The target is a protein from Alphaproteobacteria annotated as 2,4-dihydroxyhept-2-ene-1,7-dioic acid aldolase, possibly a single domain of it. The binder is a nanobody, numbered sequentially along its chain.

Target sequence: METRLKSSATIPTTEAQRYMVQLCKHFGHKVPATFEGQEGRITFEMGEAAMRASPETLMIISQAADPEGLGRLEQVMASHLKRFAFREPDLAVDWRRGA

Starting nanobody: QVQLQESGGGLVEAGGSLRLSCLGSGLTGSLEVMGWFRQAPGKEREFVASIYLDTGEINYADSVKGRFTISRDNAKNTVYLQMSSLKPEDTAVYYCAGADRNGKRVWGQGTQVTVSS

Here is the predicted structure of the unmutated complex.
């Protein structure tokens, strides 16, 4: 039985929709990525990232089969979000791991 | 290592125009986006404009839309900020900034723009 590890981040920003779409479009060149309305999903080899955009926050939920894969997914999502969030240089992505 | 050097700041009357330049040197091929921020005395640094070097996507702060234009030359990693219809509220130190594909930032030392009323 495969157990999936989860990690989440809630990022305060008024640009959540734009960042979500940018992330999905960027990664969609290499891996399955979809977005519709206020939700997005990117499926990597090491795991899956789900996103939910509201007017005040971007929520990202990352899932992977093991801690190393989850860590890589966290880093990939955070680094690319910071790249797209050029106008918000102090934006921080704080991951909270859970079972 | 990337270094950014601003030029073109100065004193200008309200309603006037000024053009800032940002020259990148070093490993400038690593930058994915360049842009401008500004900081007035006693205020937090704020975003002004950006241009993504791979796509050409441009963004402006609402406070400067229609008055400022960001552009780049064909010789890559040099960006300009054309400022028009300047107001005393535009008085600030203007910083050039860049970021690589991982979002790591580099900042210039800043150039003073003073708009007299």
């Amino acid at each position: 039985m495969e157990t999936r590890l989860k990690s989440s981040a809630t990022i305060p920003t008024t640009e959540a929709q734009r960042y979500m779409v940018q992330l999905c479009k960027h990664f969609g060149h290499k891996v399955p990525a979809t977005f519709e309305g206020q939700e997005g999903r990117i499926t990597f080899e090491m795991g899956e990232a789900a996103m939910r955009a509201s007017p005040e926050t971007l929520m990202i939920i990352s899932q992977a089969a093991d801690p190393e894969g989850l860590g890589r997914l966290e880093q990939v999502m955070a680094s690319h979000l910071k790249r797209f969030a050029f106008r918000e240089p102090d934006l921080a992505v704080d991951w909270r791991r859970g079972a | 290592q990337v270094q950014l050097q601003e030029s073109g700041g100065g004193l200008v009357e309200a309603g006037g125009s000024l053009r800032l330049s940002c020259l990148g040197s070093g490993l400038t091929g690593s930058l994915e986006v360049m842009g401008w921020f500004r900081q007035a005395p006693g205020k937090e640094r704020e975003f002004v404009a950006s241009i993504y070097l791979d796509t050409g996507e441009i963004n402006y702060a609402d406070s400067v839309k229609g008055r400022f234009t960001i552009s780049r030359d064909n010789a890559k990693n040099t960006v300009y900020l054309q400022m028009s219809s300047l107001k005393p509220e535009d008085t600030a130190v203007y910083y050039c900034a860049g970021a690589d594909r991982n979002g790591k930032r580099v900042w210039g030392q800043g150039t003073q723009v003073t708009v007299s009323s």

The site is a helical stretch of the target, including Gln75, Ser79, Lys82, Arg83 and Phe84, and the following loop from Ala85 to Pro89. All structures and binding outcomes here are computed predictions, not measurements. Each variant makes swaps in the working design, the best nanobody so far, and is compared with it.

## Variant 1

Gly35Ala + Asn102Gly + Arg105Gln seems to diminish predicted affinity sharply. No reliable pose emerges. In the starting design, CDR3 residue Arg105 hydrogen-bonds to the backbone of target Lys82, Ala85 and Phe86 and packs against target Phe86 and Pro89, while Gly35 and Asn102 only graze the site. The shorter glutamine may be unable to replace arginine, though the other swaps could contribute.

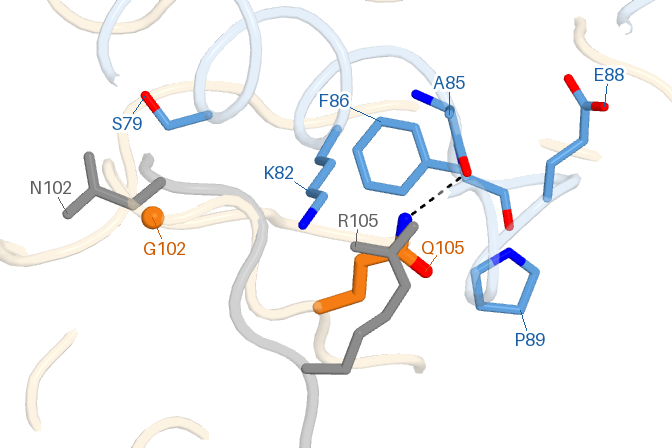
Arg105Gln and Asn102Gly near target Lys82, Phe86 and Pro89, with old side chains gray, new ones orange and target residues blue. Each close-up shows one of several predicted models, with close polar atoms joined by dashes; a bond that most other predictions lack is treated as absent in the text.

## Variant 2

Modelling Tyr52Met + Asn59Gln + Arg105Glu suggests far poorer binding. The complex has no dependable pose. In CDR2, Asn59 has no steady contact, but Tyr52 hydrogen-bonds to the backbone of target Arg83 and Phe84. Methionine lacks its hydroxyl and glutamate lacks the donors of Arg105, so two anchors are probably lost together.

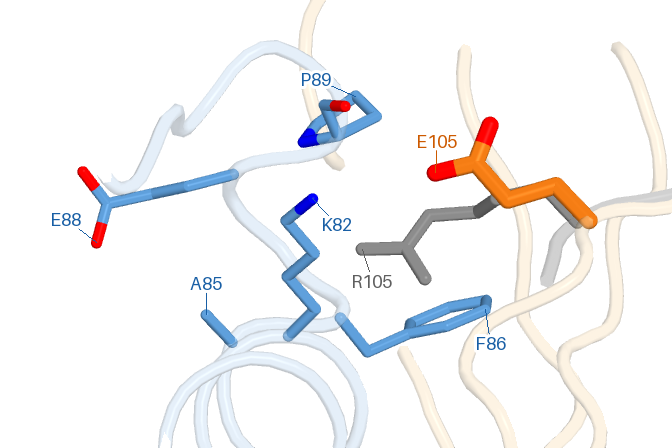
Arg105Glu, laid onto the earlier pose, beside target Lys82, Ala85 and Phe86.

## Variant 3

The Met34Asp + Tyr52Glu + Arg101Gln variant, set against the working design, is a much weaker predicted binder. Its placement is uncertain. Met34 and Arg101 contact the target only lightly, but position 34 usually faces the nanobody's core, so a charge there may disturb the fold, compounding the loss of Tyr52.

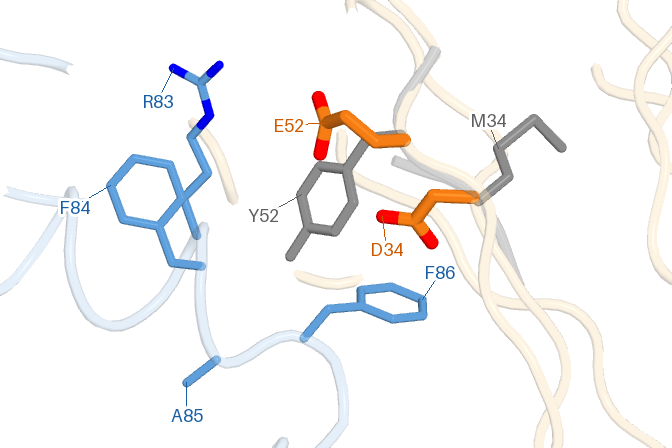
Tyr52Glu and Met34Asp, laid onto the earlier pose, with target Arg83 to Phe86.

## Variant 4

Arg105Tyr seems to leave predicted affinity about intact, and is not adopted. Tyrosine still packs on target Phe86 and Pro89 and bonds to the Phe86 backbone, giving up the other two backbone partners. Positive charge therefore looks dispensable here if the side chain can both pack and hydrogen-bond.

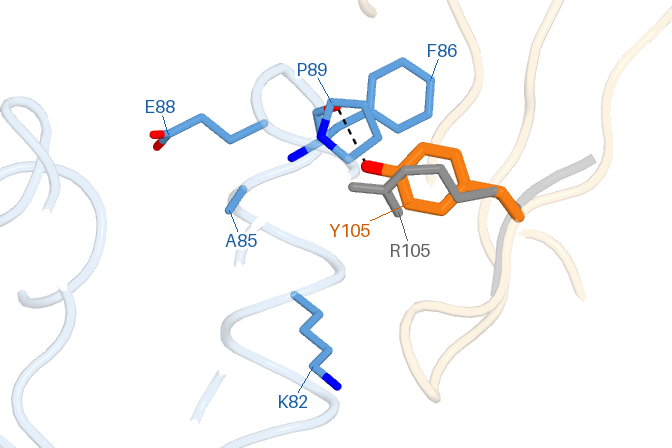
Arg105Tyr beside target Phe86 and Pro89.

## Variant 5

Modelling Tyr52Phe + Gly103Ser suggests much poorer binding. No convincing pose remains. Phenylalanine keeps the ring at 52 but drops the hydroxyl, while serine adds bulk where CDR3 skims target Ser79, Lys82 and Arg83. Either could be responsible.

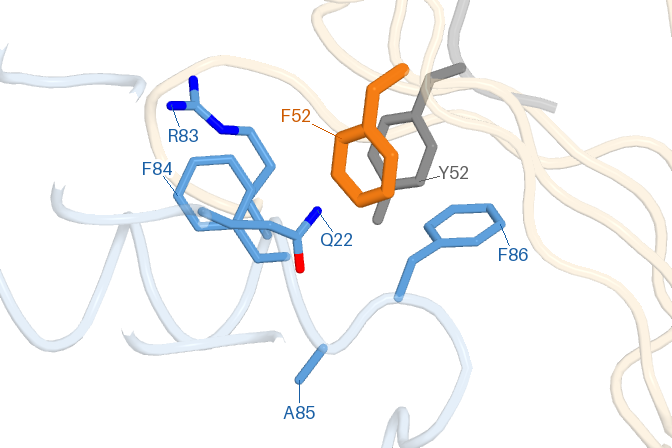
Tyr52Phe near target Arg83 and Phe84.

## Variant 6

The Tyr52Glu + Arg101Phe + Asn102Ala variant is a weaker predicted binder than the working design. Glu52 finds no steady partner, while positions 101 and 102 remain peripheral. The lost tyrosine bonds are the likeliest cause, since a carboxylate cannot donate to backbone carbonyls.

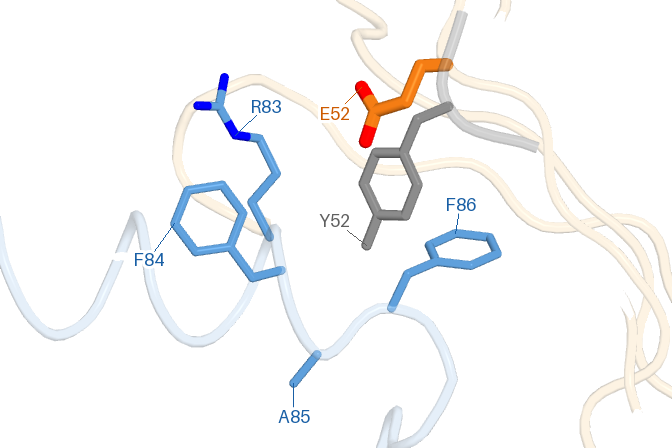
Tyr52Glu near target Arg83 and Phe84.

## Variant 7

Glu57Thr + Ala99Val seems to enhance predicted affinity, and becomes the working design. In CDR3, Ala99 packs only on target Phe86, whereas valine also reaches target Arg83. Arg105 meanwhile loses its bond to target Ala85. Position 57 in CDR2 has no steady contact before or after, so fuller packing at 99 is the plausible, though not isolated, explanation.

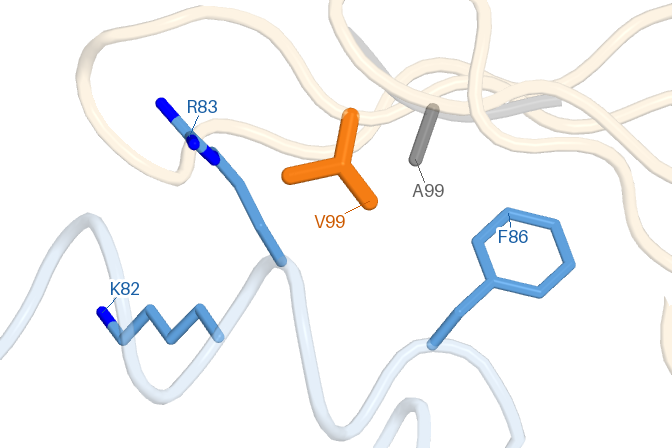
Ala99Val among target Lys82, Arg83 and Phe86.

## Variant 8

Modelling Arg101Tyr suggests essentially unchanged binding. Arginine only brushes target Ser79 and Arg83, while the new residue forms a hydrogen bond to target Arg83 through its backbone. That brings no clear gain, and the swap is set aside.

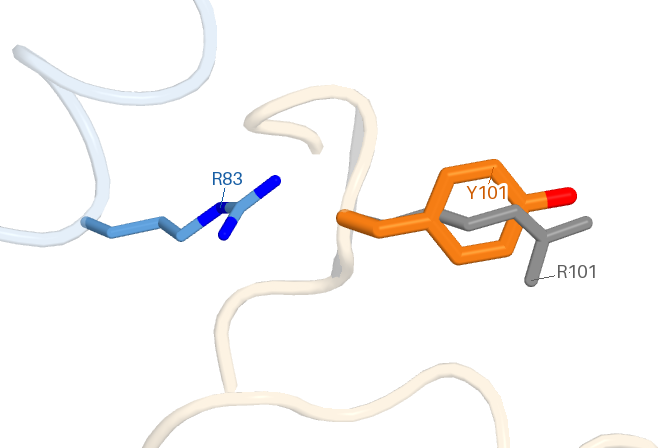
Arg101Tyr beside target Arg83.

## Variant 9

The Gly103Ile variant, set against the working design, is a far weaker predicted binder. Isoleucine packs on target Ser79 and Lys82, which glycine only skims, and Tyr52 gains packing on target Phe84, but Val99 loses target Arg83. A branched side chain may wedge CDR3 away from the helix or strain a turn that needs glycine.

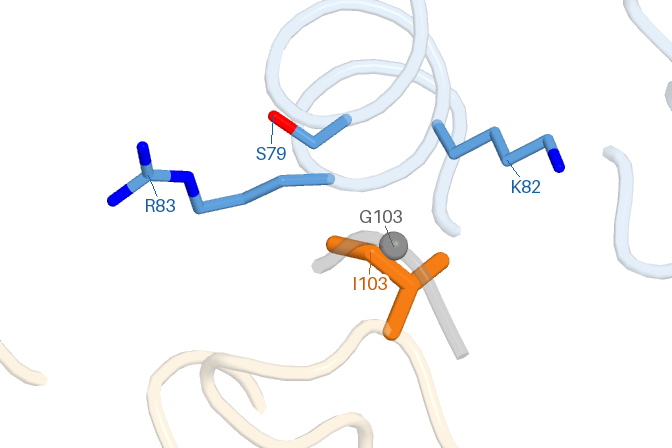
Gly103Ile against target Ser79, Lys82 and Arg83.

## Variant 10

Asn102Ser + Gly103Ala + Arg105Trp seems to diminish predicted affinity greatly. The nanobody cannot be placed reliably, so the backbone bond from Asn102 to target Gln75 and the contacts of Arg105 are no longer supported. Tryptophan may be too broad for position 105, but replacing Gly103 is also suspect.

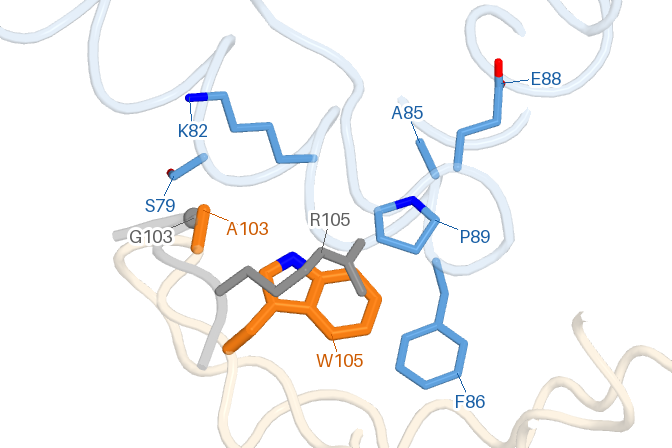
Arg105Trp and Gly103Ala near target Ser79, Lys82, Phe86 and Pro89.

## Variant 11

Modelling Glu32His + Val33Glu + Tyr52Ile suggests binding much as before, and the working design stays. In CDR1, His32 packs on target Arg83 without glutamate's salt bridge, and Glu33 keeps valine's packing on target Phe86. Ile52 has no steady contact, and Phe37 and Val99 each lose a packing partner. Perhaps in compensation, Arg101 packs on target Arg83 and Arg105 regains target Ala85. Tyr52 thus appears replaceable in some settings.

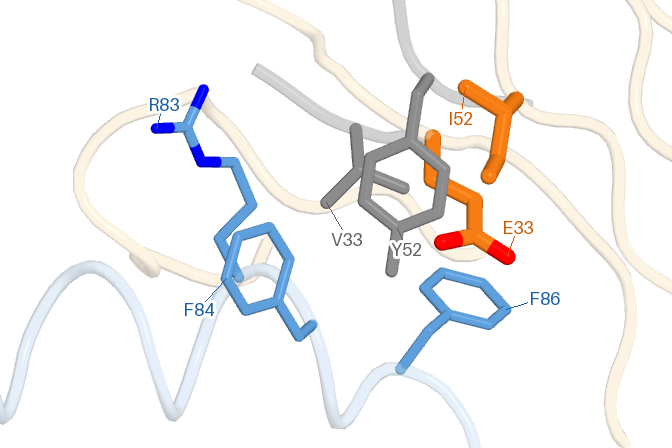
Val33Glu and Tyr52Ile near target Arg83, Phe84 and Phe86.

## Variant 12

The Glu32Ala + Gly98Ser + Arg101Tyr variant is a stronger predicted binder than the working design, and replaces it. Ala32 gives up the salt bridge but still packs on target Arg83, as Tyr101 now does too. Ser98, like glycine, only grazes target Phe86. Arg101Tyr alone was neutral, so the gain seems to need at least one of its companions. Target Arg83 apparently serves well as a packing surface without a charged partner.

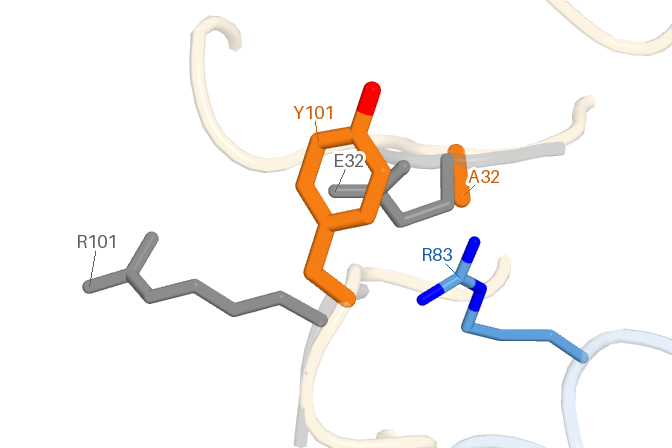
Arg101Tyr and Glu32Ala around target Arg83.

## Variant 13

Asp100Leu seems to enhance predicted affinity, and is carried forward. Both side chains make only glancing contact with target Arg83, so the contacts do not explain the gain. An effect on the shape of CDR3 is possible.

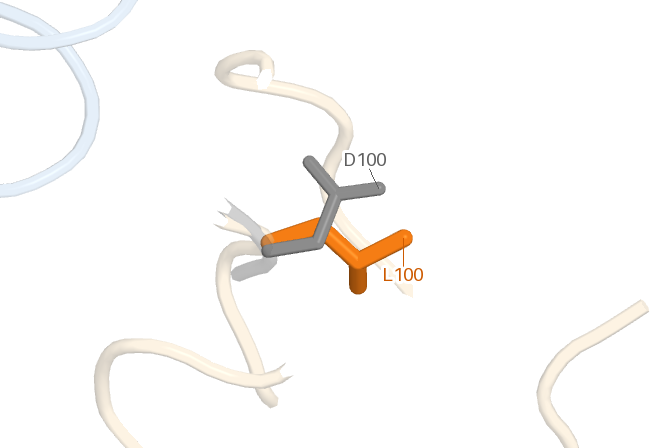
Asp100Leu, with no target residue close enough to be drawn.

## Variant 14

Modelling Gly35Ile + Arg105Leu suggests far poorer binding. No trustworthy pose is found. Leucine cannot reproduce the hydrogen bonds from Arg105 to target Ala85 and Phe86, and isoleucine at 35 may crowd the space that target Phe86 occupies.

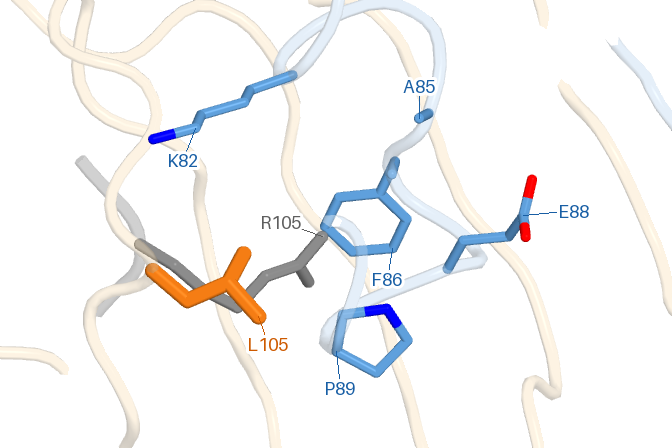
Arg105Leu, laid onto the earlier pose, near target Ala85, Phe86 and Pro89.

## Variant 15

The Ala32Met + Leu100Lys variant, set against the working design, is a much weaker predicted binder. Met32 still packs on target Arg83 and Lys100 stays marginal, but Tyr101 loses its packing on that arginine. Methionine may displace the tyrosine, or lysine may bring unwelcome charge near a basic helix.

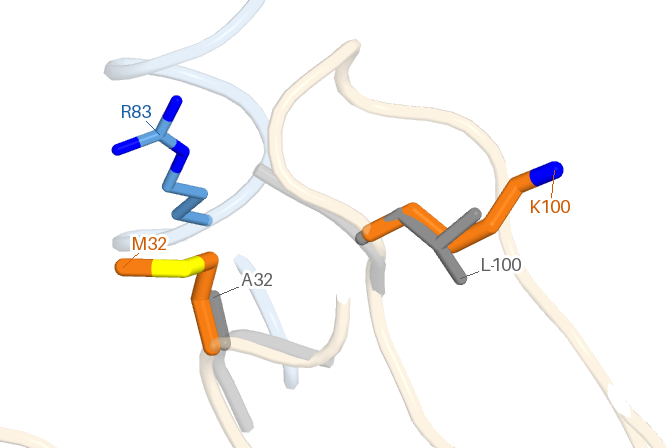
Ala32Met and Leu100Lys near target Arg83.

## Variant 16

Gly35Arg + Tyr101Pro seems to diminish predicted affinity severely. The nanobody adopts a different pose. Arg35 bonds to the backbone of target Met46, packs on target Ala65 and forms a salt bridge with target Asp66, while Pro101 leaves target Arg83 and grazes another patch. Arginine probably cannot fit beside target Phe86, and proline may distort CDR3.

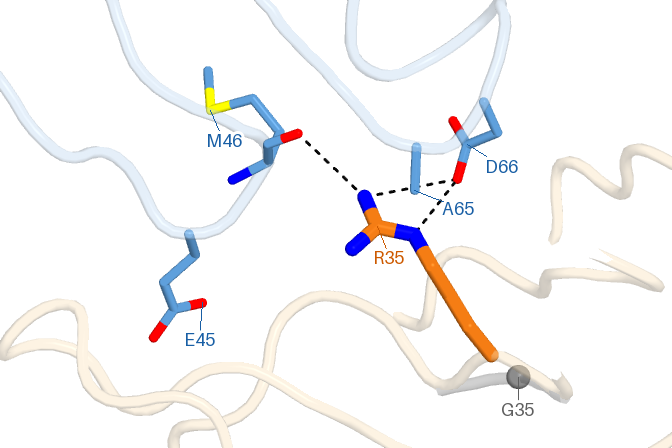
Gly35Arg, with the old binder laid onto the new pose, near target Met46, Ala65 and Asp66.

## Variant 17

Modelling Tyr52Asp + Leu100Thr + Asn102Ser suggests much poorer binding. Asp52 trades tyrosine's backbone bonds and packing for a salt bridge to target Arg83, and Asp54 adds another. Ser102 keeps the bond to target Gln75, while Thr100 has no steady contact. Arg105 leaves target Phe86 and settles against the like-charged target Lys82. The salt bridges apparently cannot repay the lost grip on the loop.

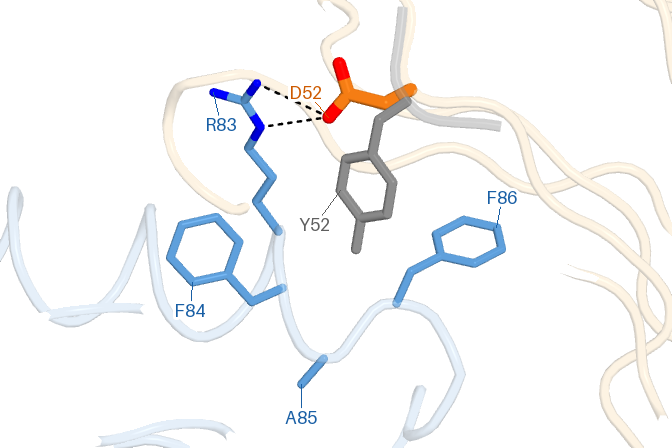
Tyr52Asp beside target Arg83 and Phe84.

## What this target wants

The best design overall is variant 13, which carries Glu32Ala + Glu57Thr + Gly98Ser + Ala99Val + Asp100Leu + Arg101Tyr. It is predicted to bind far better than the start, with a confidently modelled interface.

Final nanobody: QVQLQESGGGLVEAGGSLRLSCLGSGLTGSLAVMGWFRQAPGKEREFVASIYLDTGTINYADSVKGRFTISRDNAKNTVYLQMSSLKPEDTAVYYCASVLYNGKRVWGQGTQVTVSS

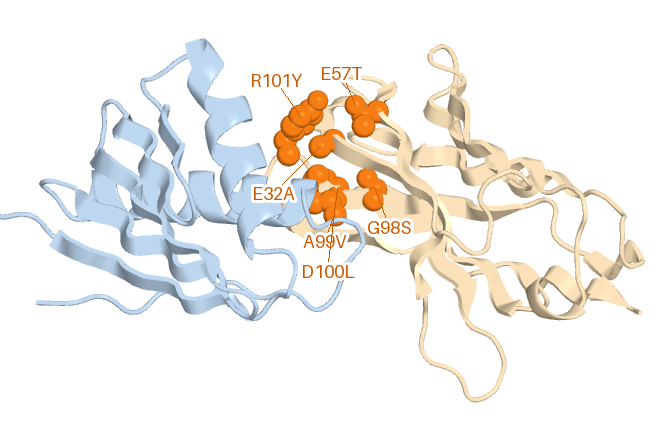
The final complex, with the target pale blue, the binder pale orange and side chains that differ from the start as orange spheres.

The predictions favor a snug, largely nonpolar cradle for target Phe86, built from binder Val33, Phe37, Phe47, Ser50, Ala97 and Val99, with Phe37 and Trp107 covering target Pro89. Binder position 105 suits a side chain that both packs and hydrogen-bonds to the loop backbone, arginine or tyrosine. Tyrosine is the safest choice at 52, where it bonds to the backbone of target Arg83 and Phe84.

Around target Arg83, the predictions favor packing from binder Ala32, Val99 and Tyr101 over added salt bridges. They also favor leucine over aspartate at 100, for reasons the contacts leave open.

The changes to avoid are acids at binder position 52, lost hydrogen bonding at 105, and side chains at Gly35 or Gly103. Every such variant is predicted to bind worse, although only Gly103Ile was tested alone.